Side-chain requirements for a nanobody against a rice PUM-HD protein

A helical surface that mixes hydrocarbon with amides and charges poses a double problem: a binder must cover the nonpolar side chains without stranding the polar groups between them. The site studied here, on a PUM-HD domain-containing protein from Oryza, was such a surface. All structures were computed, and every judgement of binding rested on a prediction of the interface rather than a measurement.

The target sequence, possibly a single domain of the protein, was: MMVMRLKGLMVMMSCQKYGSNVIEKCLTFGSIHDRLVIAADITGAGEDQILMMMMDEHGNYMIQKMLETIADEWVVDLIVTVVNRNFFRLIHNIHGRHVLARLQIMLAARERRRLLALLTPPLDYMG

The starting nanobody was: EVQLVESGGGVVQPGGSLRLSCVASRITIRNNFMAWYRQTPGNQRDWLATILIAGGQRYADSVKGRFTVSRDNAKNTVYLQMNSLRPEDTALYYCRDALNDYWGQGTLVTVSS

Predicted starting complex, target first:
Amino acid sequence: MMVMRLKGLMVMMSCQKYGSNVIEKCLTFGSIHDRLVIAADITGAGEDQILMMMMDEHGNYMIQKMLETIADEWVVDLIVTVVNRNFFRLIHNIHGRHVLARLQIMLAARERRRLLALLTPPLDYMG
Amino acid sequence: EVQLVESGGGVVQPGGSLRLSCVASRITIRNNFMAWYRQTPGNQRDWLATILIAGGQRYADSVKGRFTVSRDNAKNTVYLQMNSLRPEDTALYYCRDALNDYWGQGTLVTVSS
Repeated sequence: MMVMRLKGLMVMMSCQKYGSNVIEKCLTFGSIHDRLVIAADITGAGEDQILMMMMDEHGNYMIQKMLETIADEWVVDLIVTVVNRNFFRLIHNIHGRHVLARLQIMLAARERRRLLALLTPPLDYMG
Repeated sequence: EVQLVESGGGVVQPGGSLRLSCVASRITIRNNFMAWYRQTPGNQRDWLATILIAGGQRYADSVKGRFTVSRDNAKNTVYLQMNSLRPEDTALYYCRDALNDYWGQGTLVTVSS
């Protein structure tokens, strides 16, 4: 699927039962270009739209999927900013709590990978 | 079983300071959303502050500027630094793992002349 045809619609599509499946497949199986177009559209939609996704039955999973498939620090930092500014609304919303839990797990995994890298030399390195 | 244990409560004069500690066991709280609450008799628990793993901090208006949350991951501990204490801060103070709904037993803070 050509994700450029869906530009400007990613937030709306992510909050629909069948639209979210399309976006999920693009994030999972799409090219790096497809993932970046999706990420740019969602992150560029503004804080209110991102928050709406986080509290949506389908959109919350799409935020999580975006975080899983796009490892860039700027994406994570933006999501953290939205979370921090809206924590009370998110912790009291069942879909928001899923986003909070996923973010917590992801940041823990990143920290552990960094620690493990410090303790384990690269496999192709002869020391 | 998971345990959160608060300590550092006591009696202090108005304007004084206290530092509360919350030590977690059988869970690693390094990346958890940890919160402080307080409760007076006959009332529900009031949220005070929350700390996030990415350095984010949120405070209730009633304590903003006077209370500070922090985390020491090496000690698996969250702190509540309480400054400029007032008689209305007298309460039982609780630590909570907000997403998993674990609560500590509480530590009593009494602010009186």

Numbering ran sequentially along each chain, without an antibody scheme. Initially, the binder's CDR1 (Arg30 to Phe33) reached from target Glu111 to Phe87, CDR2 lay against target Asn84, Phe87 and Leu107, and CDR3 met the region around target Arg97. Each design was made from, and compared with, the best so far, called the template.

The N31G design came out behind in the prediction. Binder Asn31 in CDR1 had rested against target Ala108, and with glycine there the complex could not be modelled reliably. Losing the side chain and loosening the backbone may both have mattered.

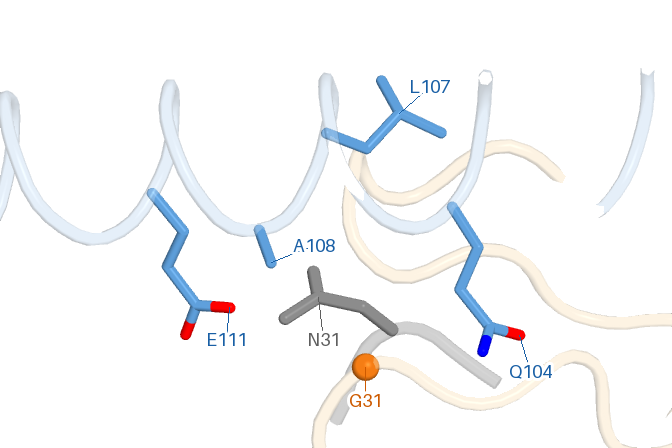
N31G near target Gln104, Leu107, Ala108 and Glu111, with the old side chain gray, the new one orange and target residues blue. Dashes in these pictures mark polar contacts in a single prediction; the description keeps to bonds found in a majority of the models.

With I53L in CDR2, predicted affinity increased. Isoleucine had touched target Gln104 and Leu107, whereas leucine reached Val80, Leu103 and Leu107 and made a backbone hydrogen bond to Asn84. Moving the branch one carbon outward apparently suited this aliphatic patch, and the design became the template.

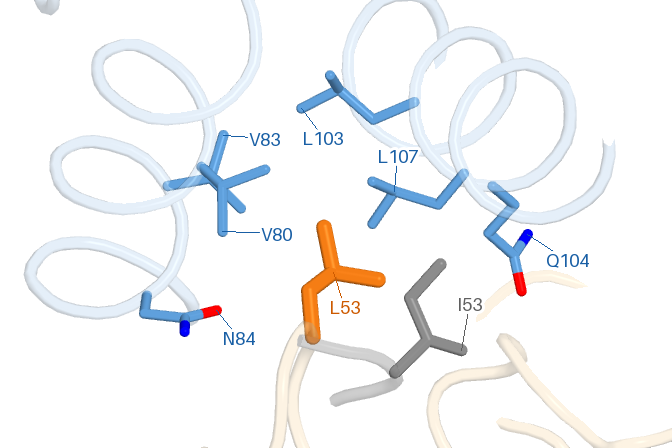
I53L among target Val80, Asn84, Leu103, Gln104 and Leu107.

R30Q/L53I/L99K was expected to reduce affinity greatly and gave no dependable binding geometry. It removed the charge that paired binder Arg30 with target Glu111, reversed the preceding mutation, and put lysine where CDR3 Leu99 had met target Ile91, Arg97, Leu100 and Ala101. A cation there seemed unfavorable, but the effects could not be separated.

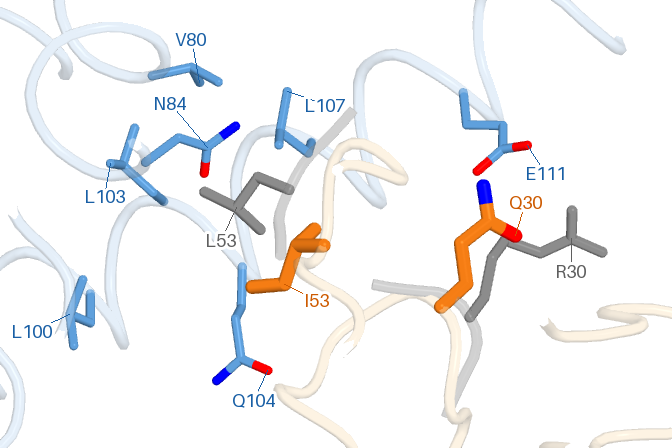
L53I and R30Q, overlaid on the template's pose, near target Val80, Leu103, Leu107 and Glu111.

A54Y came out ahead in the prediction and was carried forward. The CDR2 alanine had only grazed target Val80, while tyrosine lay against Asp77, Val80 and Leu107 and hydrogen-bonded to Asp77. The added coverage apparently outweighed the loss of a backbone hydrogen bond from binder Phe33 to target Gln104.

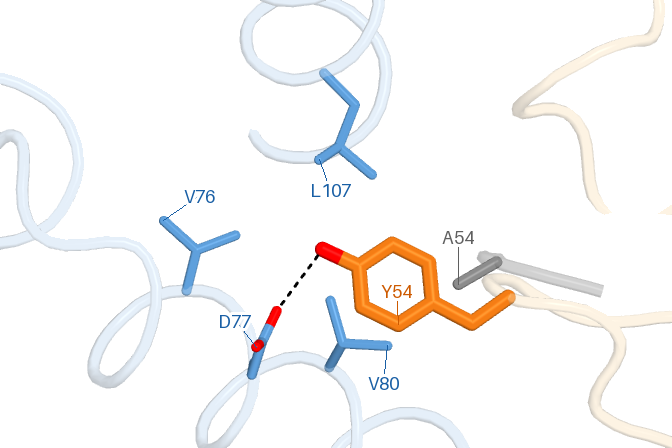
A54Y beside target Asp77, Val80 and Leu107.

Predicted affinity decreased sharply for R30L/L52F/L99Y, whose placement on the target was uncertain. Binder Arg30 had touched target Glu111, Leu52 had covered Asn84 and Phe87, and Leu99 had sat between Ile91 and Ala101. Rings may have crowded the two leucine sites, although no single mutation could be blamed.

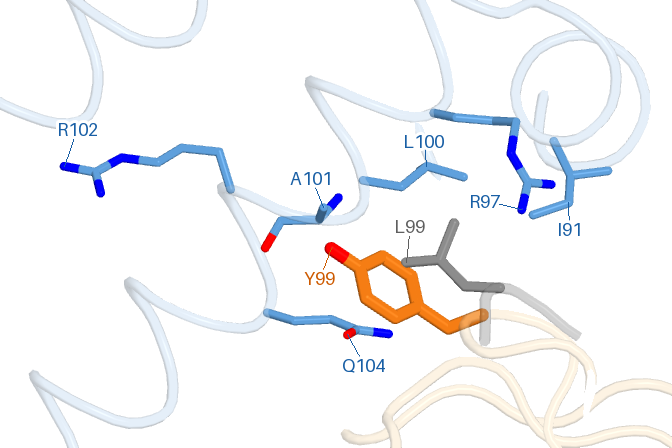
L99Y, overlaid on the template's pose, near target Ile91, Arg97, Leu100 and Ala101.

The L53Y design fell far behind in the prediction. Tyrosine kept the leucine's contacts with target Val80, Asn84, Leu103 and Leu107, and also touched Gln104 and hydrogen-bonded to its backbone. The contacts did not explain the loss, though a rigid, polar-tipped ring may have fitted this patch poorly.

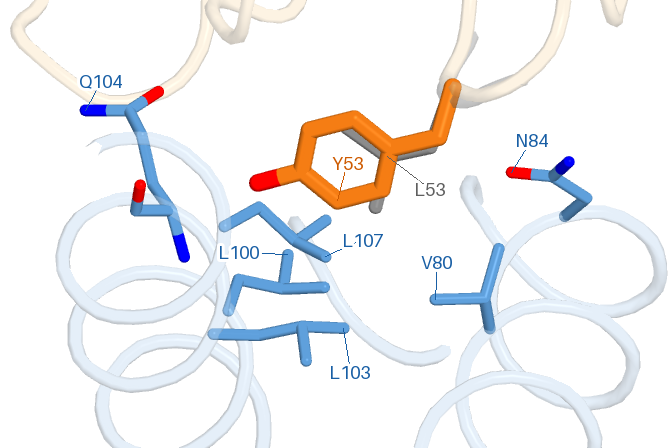
L53Y among target Val80, Leu103, Gln104 and Leu107.

R58P was expected to reduce affinity. In this template, CDR2 Arg58 only brushed target Asn84, Arg85 and Phe88. Proline made no lasting contact, and binder Phe33 also lost touch with target Val83, suggesting that its constrained backbone disturbed the surrounding structure.

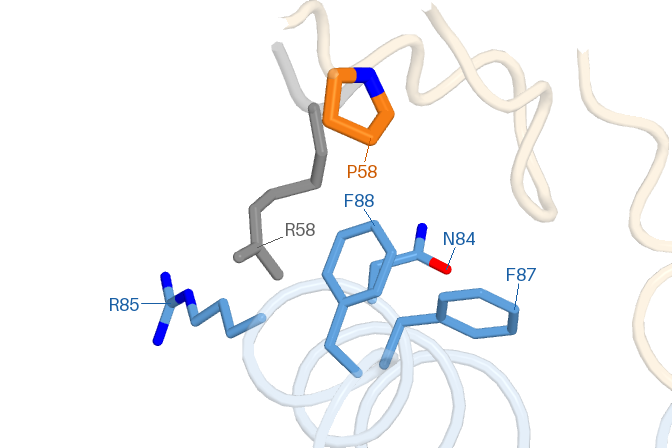
R58P near target Asn84, Arg85 and Phe88.

For F33N, the decrease in predicted affinity was large. The CDR1 phenylalanine had spanned target Val83, Phe87, Leu100 and Gln104, but asparagine reached only Phe87. A small amide presumably could not replace the ring across this mostly hydrophobic center.

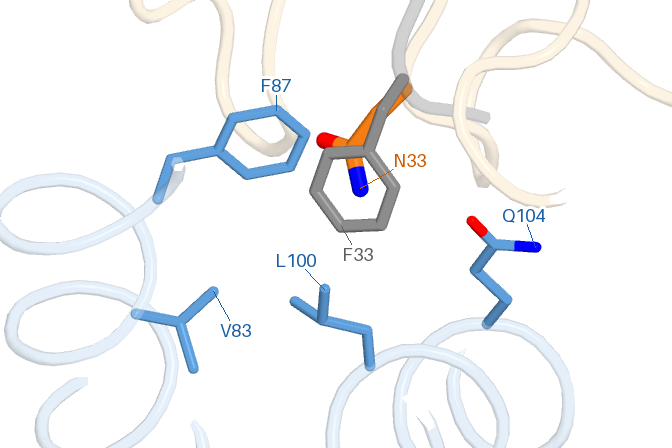
F33N facing target Val83, Phe87, Leu100 and Gln104.

L52Y was likewise expected to reduce affinity greatly. Tyrosine touched target Asn84 and Phe87, as leucine had, but contacts shifted elsewhere. Binder Asn32 gained a hydrogen bond to Gln104 and Ala98 met Phe87, while Leu99 lost its close fit against Arg97 and Ala101. The bulkier residue may have changed how the whole nanobody sat.

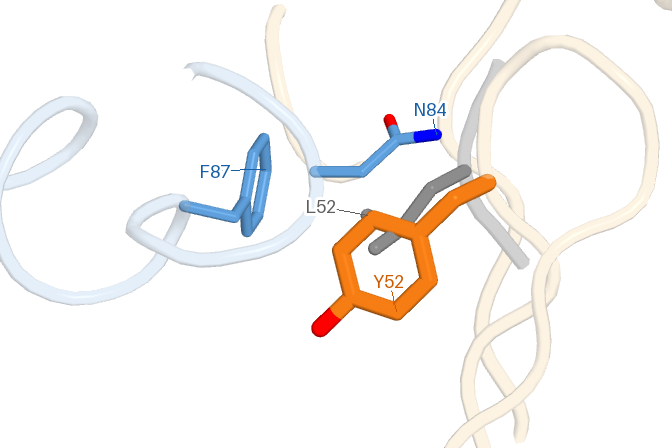
L52Y against target Asn84 and Phe87.

L99W came out far behind in the prediction, with no trustworthy model of the complex. Leucine had nestled among target Ile91, Arg97, Leu100 and Ala101, with a backbone hydrogen bond to Arg97. The indole was probably too large for that space.

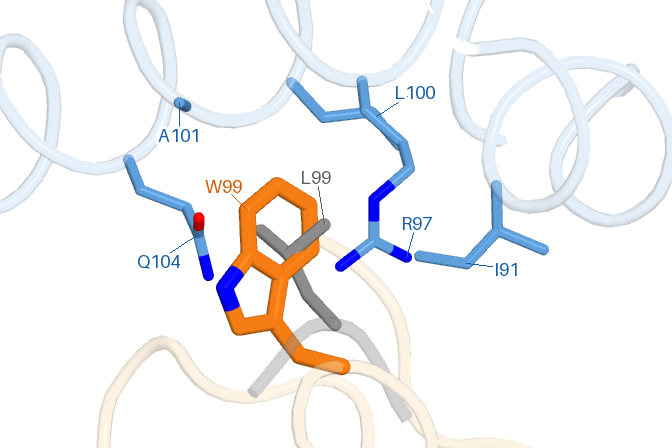
L99W near target Ile91, Arg97, Leu100 and Ala101.

N32S left predicted affinity essentially unchanged, and the template was kept. Serine formed a hydrogen bond to target Gln104, which the CDR1 asparagine had only skimmed. Such a bond may merely have replaced one with water.

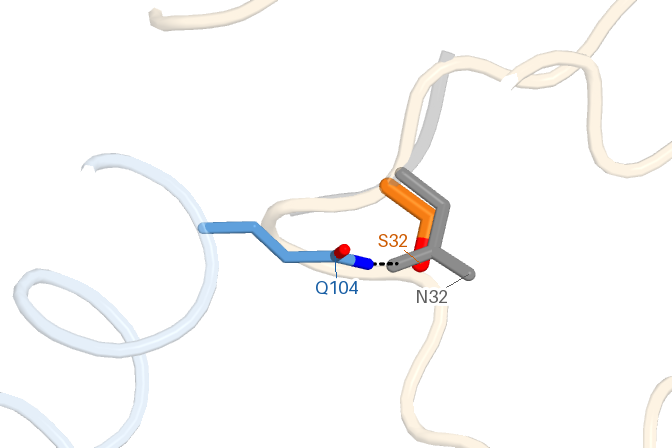
N32S beside target Gln104.

The N31F/N32A/A98M design was expected to enhance affinity and became the template. Where binder Asn31 had touched target Leu107, phenylalanine covered Leu107, Ala108 and Glu111, with a backbone hydrogen bond to Gln104. Ala32 remained peripheral. In CDR3, Met98 settled against target Phe87 and Ile91, which alanine had scarcely reached, while binder Tyr54 let go of Asp77. Greater nonpolar coverage at positions 31 and 98 was a plausible cause, but neither mutation was tested alone.

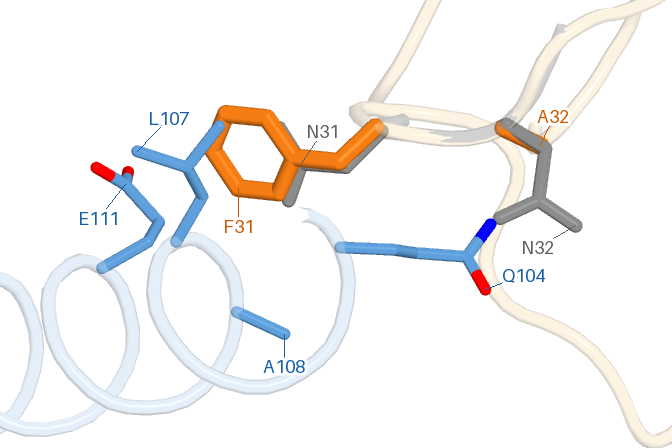
N31F and N32A near target Gln104, Leu107, Ala108 and Glu111.

Predicted affinity decreased with L53V. Valine kept target Val80, Leu107 and the backbone bond to Asn84, but fell short of Leu103, as isoleucine had. Binder Tyr54 regained its bond to Asp77, and Arg30 lost close contact with Glu111. Together with the tyrosine result, this suggested that position 53 needed both the reach and the shape of leucine.

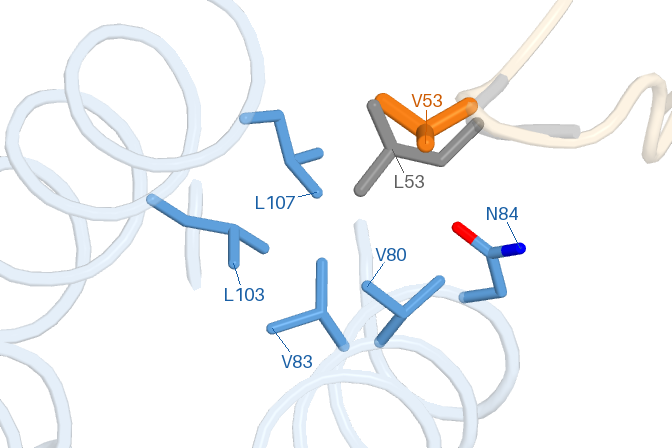
L53V among target Val80, Asn84, Leu103 and Leu107.

A32V/F33N/L52M finished far behind in the prediction. Val32 made firmer contact with target Gln104, and Met52 preserved the contacts with Asn84 and Phe87, but Asn33 again left Val83 and Leu100 uncovered. Binder Phe31 also lost its bond to Gln104, and Met98 its contact with Ile91. F33N, already costly alone, was the likeliest cause.

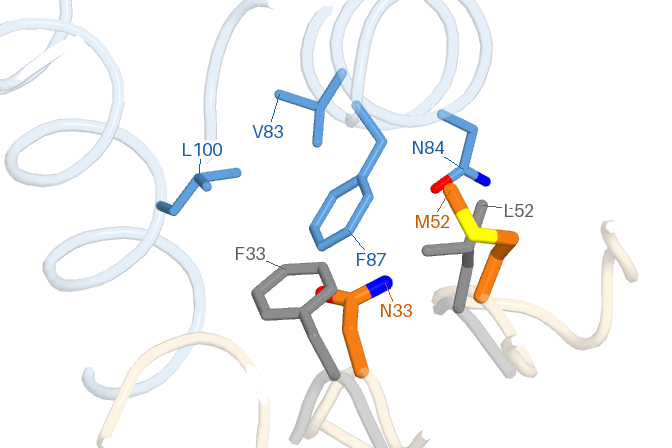
F33N and L52M facing target Val83, Asn84, Phe87 and Leu100.

With Y54F, predicted affinity stayed about level, so tyrosine was retained. Phenylalanine still covered target Val80 and Leu107 but lacked the hydrogen bond that tyrosine made, in this template, to Arg110. The earlier gain at this position therefore probably came from the ring rather than the hydroxyl.

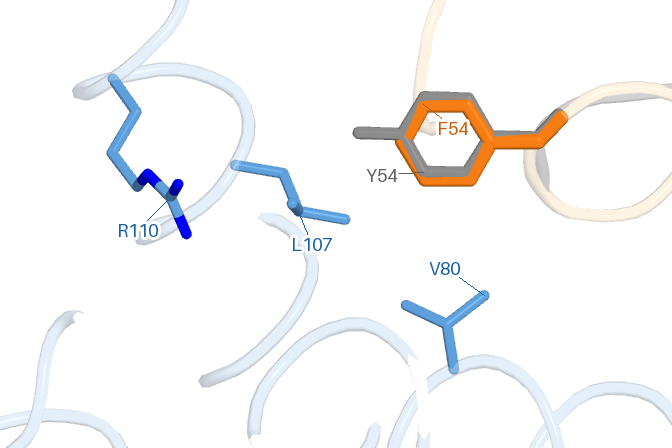
Y54F beside target Val80, Leu107 and Arg110.

L52F came out behind in the prediction. The ring kept target Asn84 and Phe87, yet binder Met98 lost Ile91, Asp101 lost its salt bridge to Arg97, and Tyr54 switched from Arg110 to Asp77. As with tyrosine, an aromatic residue here seemed to unsettle CDR3.

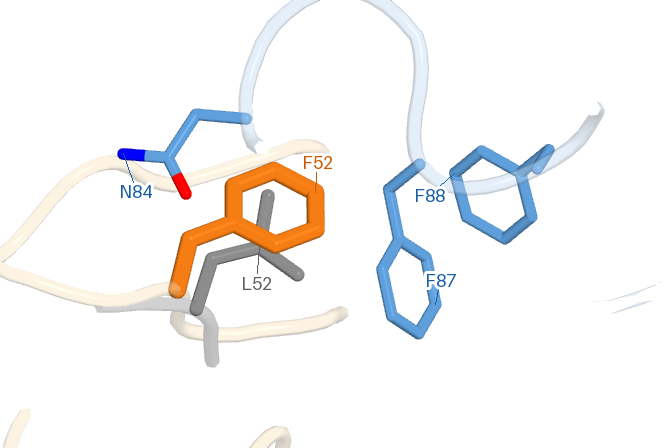
L52F near target Asn84, Phe87 and Phe88.

A large decrease in predicted affinity followed F31L/T50G/L99I. Leu31 no longer reached target Glu111, and Gly50 gave up the threonine's faint contact with Phe87 and Phe88. Ile99 kept its backbone bond to Arg97 and still touched Leu100 and Ala101, but no longer fitted against Ile91 or Arg97. Binder Arg58 also lost Phe88, and Asp101 its salt bridge. The cost may have been shared among the mutations.

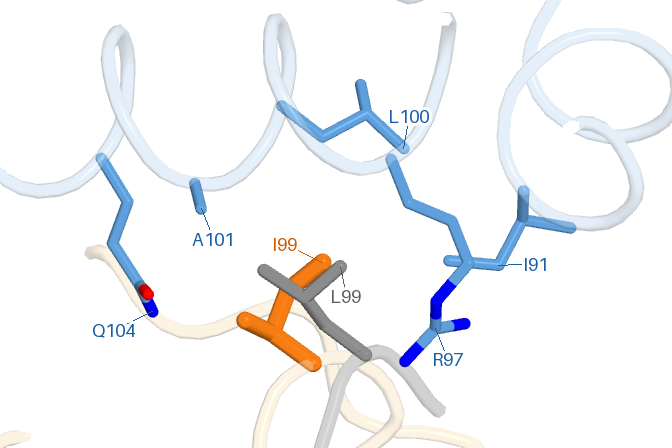
L99I among target Ile91, Arg97, Leu100 and Ala101.

R30N/F31P/D101Y was expected to reduce affinity. Asn30 touched target Gln104 instead of pairing with Glu111, and Pro31 surrendered both the cover over Leu107, Ala108 and Glu111 and the backbone bond to Gln104, consistent with proline's lack of an amide hydrogen. Tyr101 exchanged the salt bridge to Arg97 for a hydrogen bond and side-chain contact. Other contacts shifted both ways, and the retreat of CDR1 was a plausible but unisolated cause.

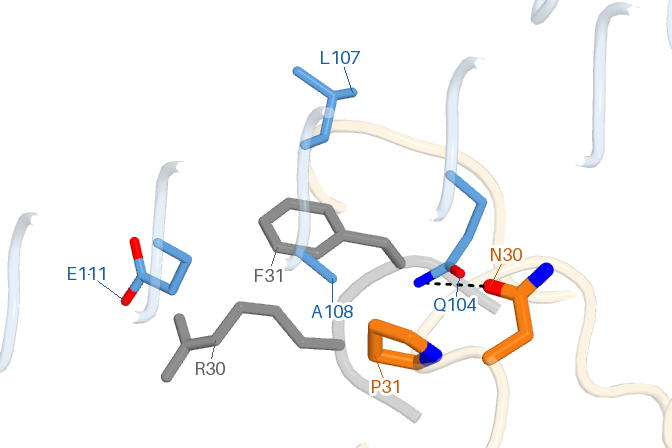
F31P and R30N near target Gln104, Leu107, Ala108 and Glu111.

G56S/R58Y/D101L came out roughly even in the prediction and was not adopted. In CDR2, Ser56 and Tyr58 lay against target Asn84, and tyrosine preserved the arginine's contact with Phe88 and its bond to the Asn84 backbone. Leu101 made no persistent contact, and binder Phe33 lost Val83. The salt bridge to Arg97 was thus either dispensable or offset by the gains in CDR2.

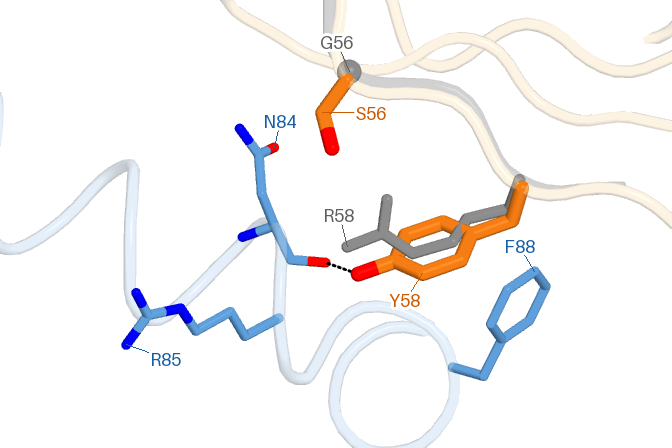
R58Y and G56S near target Asn84, Arg85 and Phe88.

The best design overall carried N31F/N32A/I53L/A54Y/A98M. It came out far ahead of the starting nanobody in the prediction, and its interface was modelled with confidence.

Its sequence was: EVQLVESGGGVVQPGGSLRLSCVASRITIRFAFMAWYRQTPGNQRDWLATILLYGGQRYADSVKGRFTVSRDNAKNTVYLQMNSLRPEDTALYYCRDMLNDYWGQGTLVTVSS

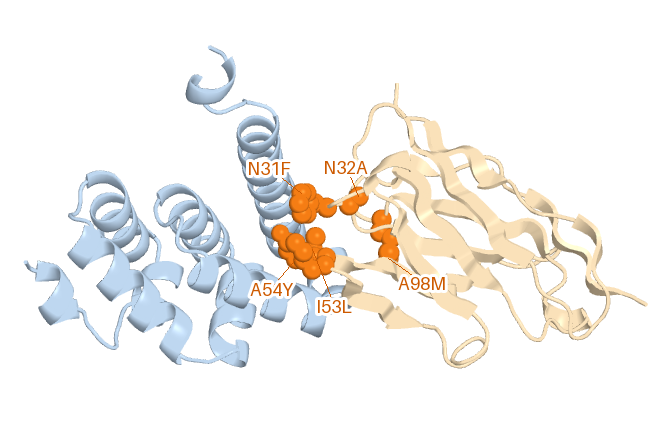
The final complex, with the target pale blue, the binder pale orange and side chains that differ from the start as orange spheres.

Overall, the predictions favored closely fitted nonpolar side chains. The clearest preferences were for binder Phe33 over target Val83, Phe87 and Leu100, and for leucines at position 52 against Asn84 and Phe87, at 53 against Val80, Leu103 and Leu107, and at 99 between Ile91 and Ala101. An aromatic ring suited position 54, with or without a hydroxyl. Phe31 over target Leu107 and Ala108 and Met98 against Phe87 and Ile91 were favored as part of a combination.

The salt bridges from binder Arg30 to target Glu111 and from Asp101 to Arg97 were never tested in isolation, and gaining or losing a side-chain hydrogen bond at position 32 or 54 made little difference. The predictions disfavored aromatic residues at the three leucine positions, valine or isoleucine at 53, a small polar residue at 33, glycine at 31 and proline at 58. They favored adding bulk where a small residue left nonpolar target surface uncovered, while preserving the shape of the leucines that already fitted.